Designing a nanobody against a Fis family transcriptional regulator

The target, a Fis family transcriptional regulator from Gammaproteobacteria: MKKTHKKIDNQLRQALTNACEEIKDNIEEFAWLTHQVNFEQFPQSLRVSCYFSNSSSLLDATNSGTCAAIGQIIKVHLSKIAITKFDDSKQITFNSED

The starting nanobody: EVQLVESGGGLVQPGGSLRLSCAASGRTFSISNMAWFRQAPGQEREFVAGILWKGGLTLYADSVRGRFTNSRDNSKNTLYLQMNSLRAEDTAVYYCAADVGGRGLFGTKPEEYDYWGQGTLVTVSS

This is the structural model for those sequences.
Amino acid sequence: MKKTHKKIDNQLRQALTNACEEIKDNIEEFAWLTHQVNFEQFPQSLRVSCYFSNSSSLLDATNSGTCAAIGQIIKVHLSKIAITKFDDSKQITFNSED
Amino acid sequence: EVQLVESGGGLVQPGGSLRLSCAASGRTFSISNMAWFRQAPGQEREFVAGILWKGGLTLYADSVRGRFTNSRDNSKNTLYLQMNSLRAEDTAVYYCAADVGGRGLFGTKPEEYDYWGQGTLVTVSS
Repeated sequence: MKKTHKKIDNQLRQALTNACEEIKDNIEEFAWLTHQVNFEQFPQSLRVSCYFSNSSSLLDATNSGTCAAIGQIIKVHLSKIAITKFDDSKQITFNSED
Repeated sequence: EVQLVESGGGLVQPGGSLRLSCAASGRTFSISNMAWFRQAPGQEREFVAGILWKGGLTLYADSVRGRFTNSRDNSKNTLYLQMNSLRAEDTAVYYCAADVGGRGLFGTKPEEYDYWGQGTLVTVSS
């Protein structure tokens, strides 16, 4: 990994960790998130996968404004590291662990 | 058994600011998910901003994000909406709503809130 990609990856990991902690403090049954990125096509290649503990909690979040709120939180944290072209409607998926 | 009273509405020029307050009676404010809705003439109530009681996380409608700030002060049983960079399309009656003991989920539909204030009129006009 090139030095500049490693630096961006470290910032990305920290920003998403901070986002995850804020989400977990507020949102019922949110478990964790992870990301995948191809730095040759960054930031459009960034994918964030969010996980709820179970399918019923995922359904509740999907049927409410909760998934939109999670997207806004992630977008805010990414903007703090100058990633402003993140489309939370297309670059985030919501899943369940079960 | 929760009463909500909005205040701070008025007439303001485009680009101006207003701060709305929602005073809550009773001891359940600190465990209530709170939201602001607005209703323009001939329109349905639309979600403006929400705040969860657990952790204080906020959600904003896309039309107001970056211009409005939703906050709460549990010691004063008061919800605030700071509205900056106001536009004519922000003209509406603004309502405060409460979901007492609400889950860690944002409600963006009026049906998800049990208690409502009477509303305060905001008019943005030159």

The largely helical site includes the target's stretch from Glu22 to Glu29 and a second surface between Ser57 and Lys75. The binder meets them mainly through its CDR2 and CDR3 loops. Numbering is sequential along each chain and follows no antibody scheme.

All structures and binding effects here are computed predictions, with no experimental measurement behind them. Each step makes one or more swaps in the reference, the best design so far, and is compared with it.

Step 1. Problem: What happens on changing the binder's glycine 56 to leucine in CDR2, with arginine 103 to asparagine and leucine 105 to glycine in CDR3? Solution: The predicted effect is negative, and the starting design remains the reference. There, the Gly56 backbone hydrogen-bonds to target Asn26, Arg103 forms salt bridges with target Glu28 and Asp60, and Leu105 rests against target Asp60, Ala61 and Thr66. The variant cannot be placed reliably, and no single swap can be blamed.

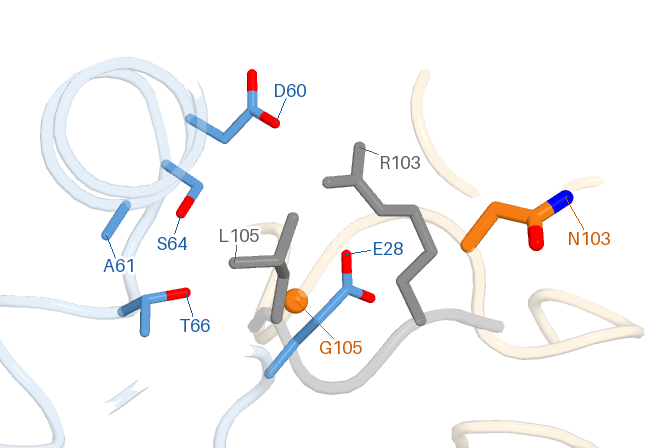
Leucine 105 to glycine and arginine 103 to asparagine are overlaid on the earlier pose, with old side chains gray, new ones orange, and target residues including Glu28, Asp60 and Thr66 blue. The close-ups each come from a single predicted structure, whose polar contacts are dashed; the text goes by what most predictions agree on, which may be fewer bonds.

Step 2. Problem: How does CDR2 respond to leucine 52 to phenylalanine, lysine 54 to arginine and leucine 57 to methionine? Solution: Together they are predicted to stabilize the complex, and all three enter the reference. Phe52 keeps the contact with target Asn26 and adds Ile27. Met57 gives up target Glu22, retains Asn26, Ile27 and Ile73, and gains Ile23, Ala69 and Ile70. Arg54 makes no steady contact, where lysine only grazed the target. Broader hydrophobic packing may outweigh the links that binder Arg103 and Gly104 lose to target Glu28, though no swap is tested alone.

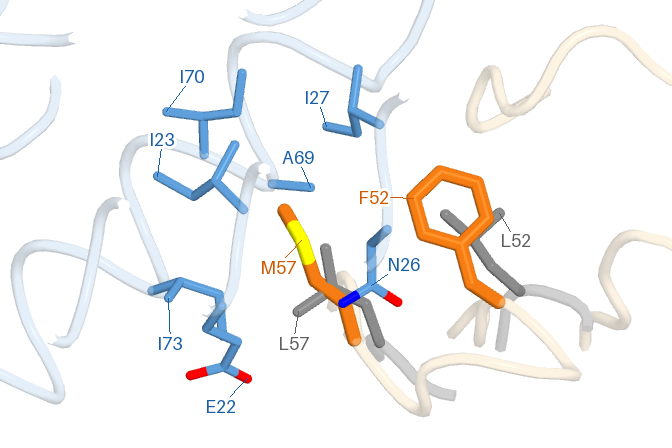
Leucine 57 to methionine and leucine 52 to phenylalanine appear with target residues including Ile23, Asn26, Ile27 and Ile73.

Step 3. Problem: What comes of changing glycine 104 to histidine in CDR3? Solution: The predicted effect is positive, so His104 is carried forward. Both the old and new residues only brush target Thr66, which leaves the gain unexplained by the contacts.

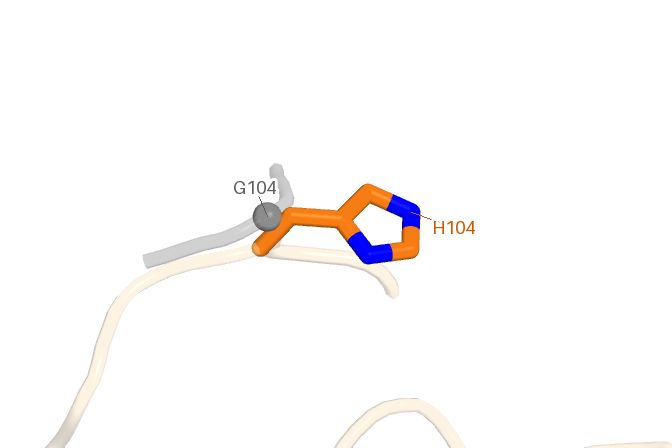
Glycine 104 to histidine is shown, with no target residue near enough to draw.

Step 4. Problem: How does phenylalanine 106 to isoleucine, in CDR3, affect the design? Solution: This swap is predicted to stabilize the complex and joins the reference. Ile106 preserves the backbone hydrogen bonds to target Gly65 and Thr66 and still lies against Gly65, but loses the ring's packing with Thr66 and Ala69. Elsewhere, binder Phe52 reaches target Ala69, binder Leu105 meets target Ala61, and the binder's Gly55 backbone bonds to target Asn26, while Met57 loses target Ile70. The smaller side chain may let both loops settle differently.

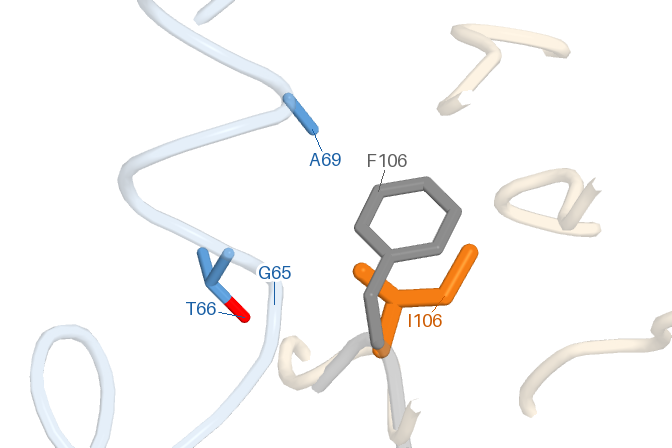
Phenylalanine 106 to isoleucine is shown beside target Gly65, Thr66 and Ala69.

Step 5. Problem: What follows from glycine 56 to serine in CDR2? Solution: The predicted effect is strongly negative, and glycine stays. Serine touches target Glu22 and still hydrogen-bonds to Asn26, but its binder neighbors Gly55 and Met57 lose their backbone bonds to that asparagine. Glycine permits backbone shapes that other residues resist, and this turn may need one.

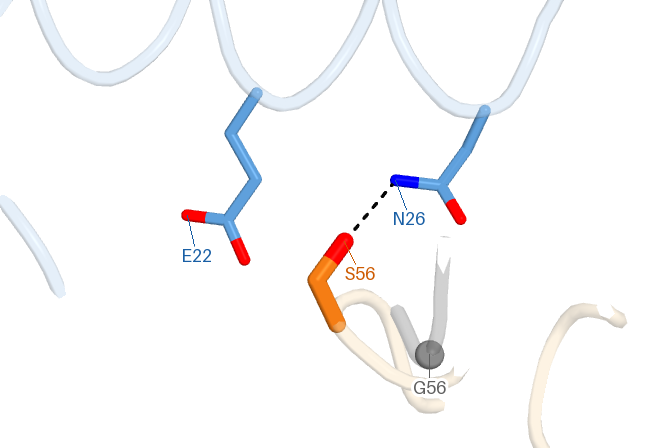
Glycine 56 to serine appears with target Glu22 and Asn26.

Step 6. Problem: What does tryptophan 53 to tyrosine do in CDR2? Solution: The predicted effect is about neutral, and the reference keeps tryptophan. Neither aromatic side chain has a lasting contact with the target, which fits the lack of change.

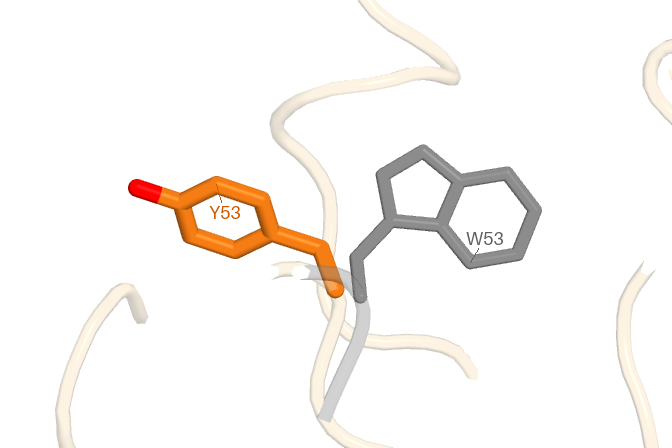
Tryptophan 53 to tyrosine is shown, with no target residue within drawing range.

Step 7. Problem: How does glycine 56 to tyrosine fare in CDR2? Solution: It is predicted to destabilize the complex greatly and is dropped. Glycine's backbone bonds to target Asn26, whereas the variant has no dependable pose to inspect. Since the small serine also fares poorly, losing glycine probably matters more than adding a ring.

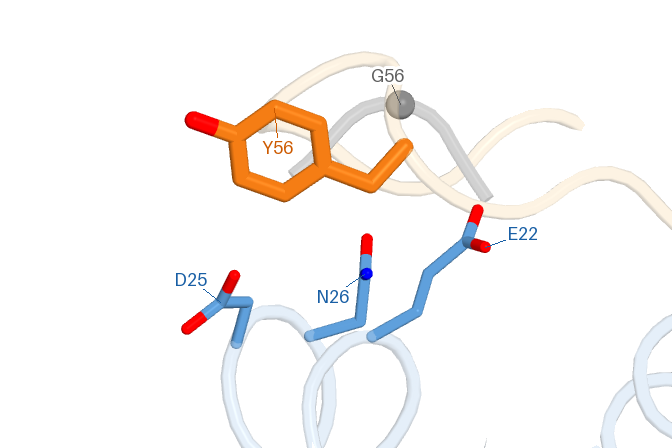
Glycine 56 to tyrosine is overlaid on the earlier pose near target Glu22, Asp25 and Asn26.

Step 8. Problem: What is the result of arginine 54 to threonine in CDR2? Solution: A large negative effect is predicted, so Arg54 remains. Arginine only skims target Asp25 and Asn26, and the variant's placement is uncertain, so contacts do not explain the drop. A long, positive side chain may suit this acidic stretch better than a short, neutral one.

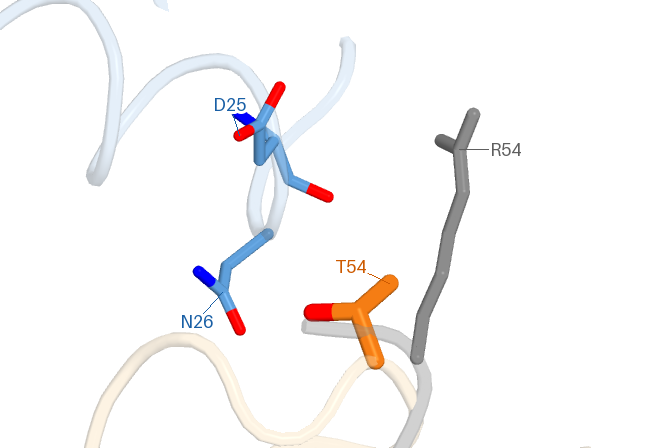
Arginine 54 to threonine is laid onto the earlier pose beside target Asp25 and Asn26.

Step 9. Problem: What happens with histidine 104 to leucine in CDR3? Solution: The predicted effect is sharply negative, and histidine is retained. In the current reference, His104 lies against target Ile27 and Glu28 and hydrogen-bonds to Glu28. Leucine's side chain cannot make that bond, a plausible cause, although the variant yields no trustworthy pose to confirm it.

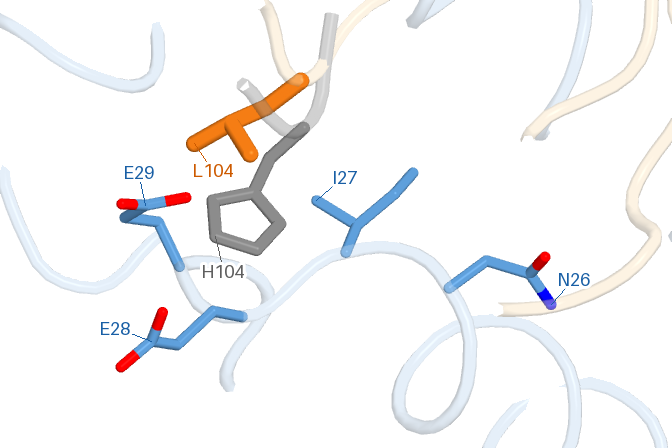
Histidine 104 to leucine is overlaid on the earlier pose with target Asn26, Ile27, Glu28 and Glu29.

Step 10. Problem: How does the design respond to leucine 59 to phenylalanine in CDR2? Solution: The swap is predicted to destabilize the complex severely, leaving the reference unchanged. Like leucine, the ring covers target Gly65, Ala68 and Ala69, and it adds Gln72. However, binder Phe52 loses target Ala69, and binder Ile106 loses its packing against target Gly65. The extra bulk may crowd out neighbors that share this helix face.

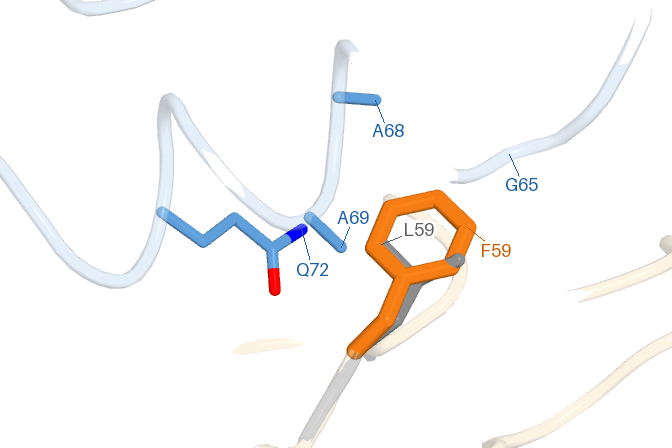
Leucine 59 to phenylalanine appears with target Gly65, Ala68, Ala69 and Gln72.

Step 11. Problem: What comes of leucine 105 to methionine in CDR3? Solution: Here the predicted effect is positive, and Met105 enters the reference. It keeps leucine's contacts with target Asp60 and Ala61 and extends to Ser57 and Thr66, while binder His104 gains target Glu29. A flexible, unbranched chain may follow this partly polar surface more closely.

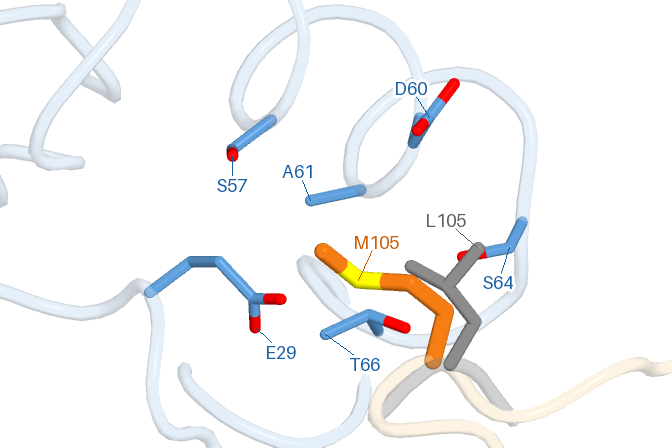
Leucine 105 to methionine is shown among target residues including Ser57, Asp60, Ala61 and Thr66.

Step 12. Problem: What does glycine 55 to tyrosine do in CDR2? Solution: The predicted effect is strongly negative, so Gly55 stays. Its backbone hydrogen-bonds to target Asn26 in the reference, but no reliable arrangement emerges with tyrosine. The turn may lack the room or the backbone freedom to accept it.

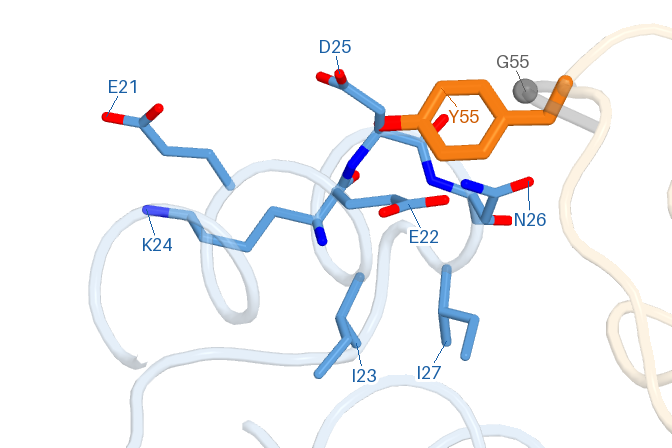
Glycine 55 to tyrosine is laid onto the earlier pose beside target Glu21 through Ile27.

Step 13. Problem: How does isoleucine 106 to valine fare in CDR3? Solution: It is predicted to destabilize the complex greatly and is set aside. Ile106 sits against target Gly65, with backbone bonds to Gly65 and Thr66, while valine's contacts cannot be assigned with confidence. Isoleucine outranks both the larger phenylalanine and the smaller valine, suggesting a narrow size preference.

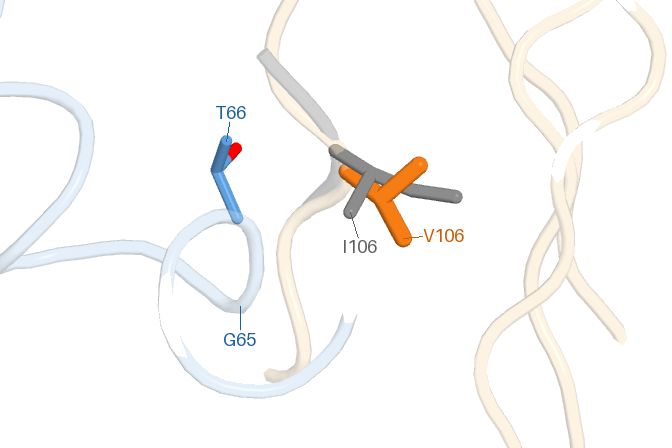
Isoleucine 106 to valine appears with target Gly65 and Thr66.

Step 14. Problem: What follows from glycine 56 to methionine in CDR2? Solution: The predicted effect is negative by a wide margin, and the reference stands. Methionine touches target Glu22 but forfeits the backbone bond to Asn26. Small polar, aromatic and flexible hydrophobic replacements all do badly here, which points to a need for glycine itself.

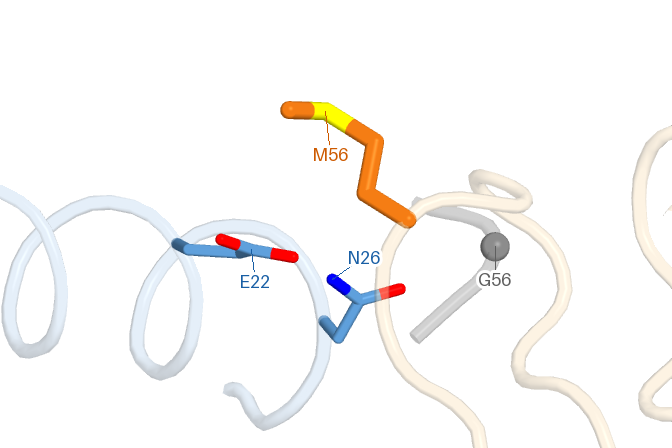
Glycine 56 to methionine is shown beside target Glu22 and Asn26.

Step 15. Problem: What is the result of glycine 55 to valine in CDR2? Solution: Valine is predicted to destabilize the complex severely and is not adopted. With the pose uncertain, the fate of glycine's backbone bond to target Asn26 is unknown. Taken with tyrosine, the result suggests that this part of the turn also tolerates side chains poorly.

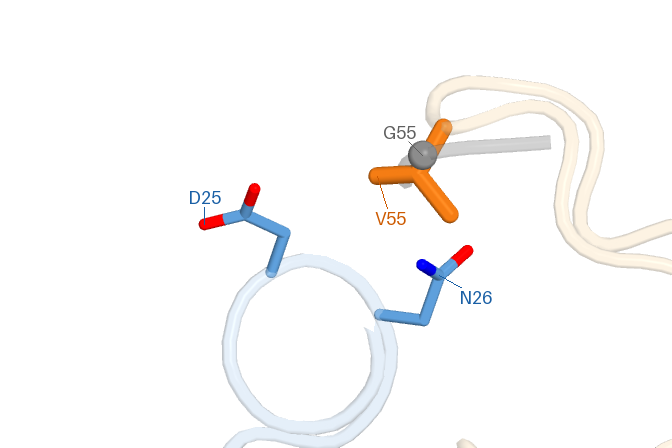
Glycine 55 to valine is overlaid on the earlier pose near target Asp25 and Asn26.

Step 16. Problem: How does CDR2 respond to methionine 57 to valine, threonine 58 to serine and leucine 59 to isoleucine? Solution: Their combined predicted effect is strongly negative, and none is kept. In the reference, Met57 spans target Ile23, Asn26, Ile27, Ala69 and Ile73, Thr58 grazes target Ala69 and Gln72, and Leu59 covers target Gly65, Ala68 and Ala69. The variant has no convincing placement. Shorter reach at position 57 or altered branching at 59 could matter, but the three swaps cannot be separated.

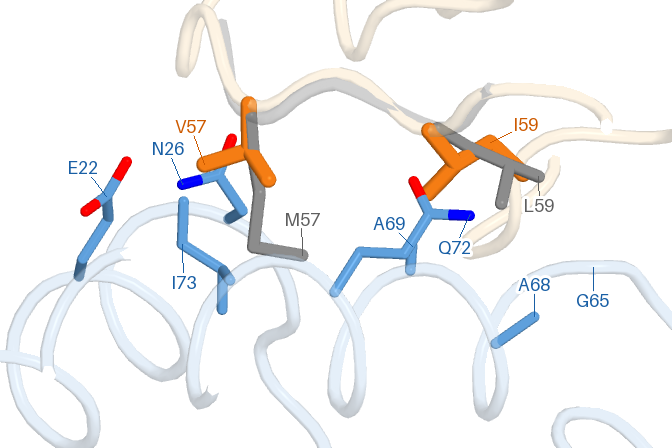
Methionine 57 to valine and leucine 59 to isoleucine are laid onto the earlier pose with target residues including Asn26, Ala69 and Ile73.

The best design overall is the reference from step 11: EVQLVESGGGLVQPGGSLRLSCAASGRTFSISNMAWFRQAPGQEREFVAGIFWRGGMTLYADSVRGRFTNSRDNSKNTLYLQMNSLRAEDTAVYYCAADVGGRHMIGTKPEEYDYWGQGTLVTVSS

It carries Phe52, Arg54, Met57, His104, Met105 and Ile106, and their combined predicted effect relative to the start is strongly positive. Its interface is modelled with confidence.

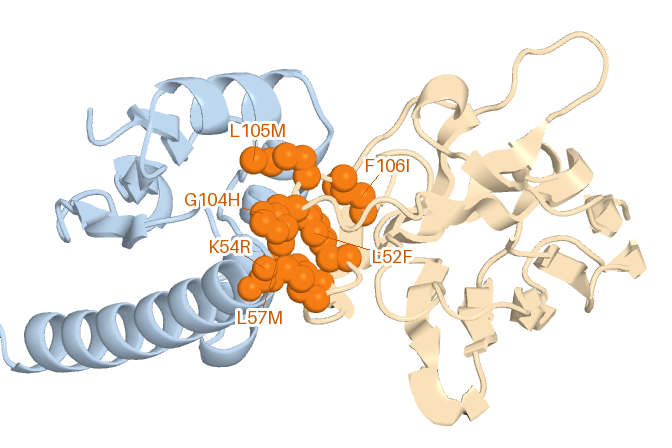
The whole final complex shows the target in pale blue and the binder in pale orange, with side chains that differ from the start as orange spheres.

What does this target want from a binder? The predictions favor a CDR2 turn that holds target Asn26 through backbone hydrogen bonds from Gly55, Gly56 and Met57. Around it, they favor an aromatic Phe52 and a long, hydrophobic Met57, each bridging target Ile27 and Ala69, with a moderately sized Leu59 against the target's Gly65, Ala68 and Ala69. In the binder's framework, Tyr60 and Arg65 meet target Gln72, and Arg65 pairs with target Asp88, although neither position is varied.

The target's acidic loop appears to suit positive or hydrogen-bonding partners: in the final model, binder Arg54 forms a salt bridge with target Glu28, and binder His104 bonds to target Glu28 and Glu29. Further along CDR3, the predictions favor flexible methionine at 105 and mid-sized isoleucine at 106. They argue against replacing either glycine of the CDR2 turn, and against threonine at 54, a phenyl ring at 59, leucine at 104 or valine at 106.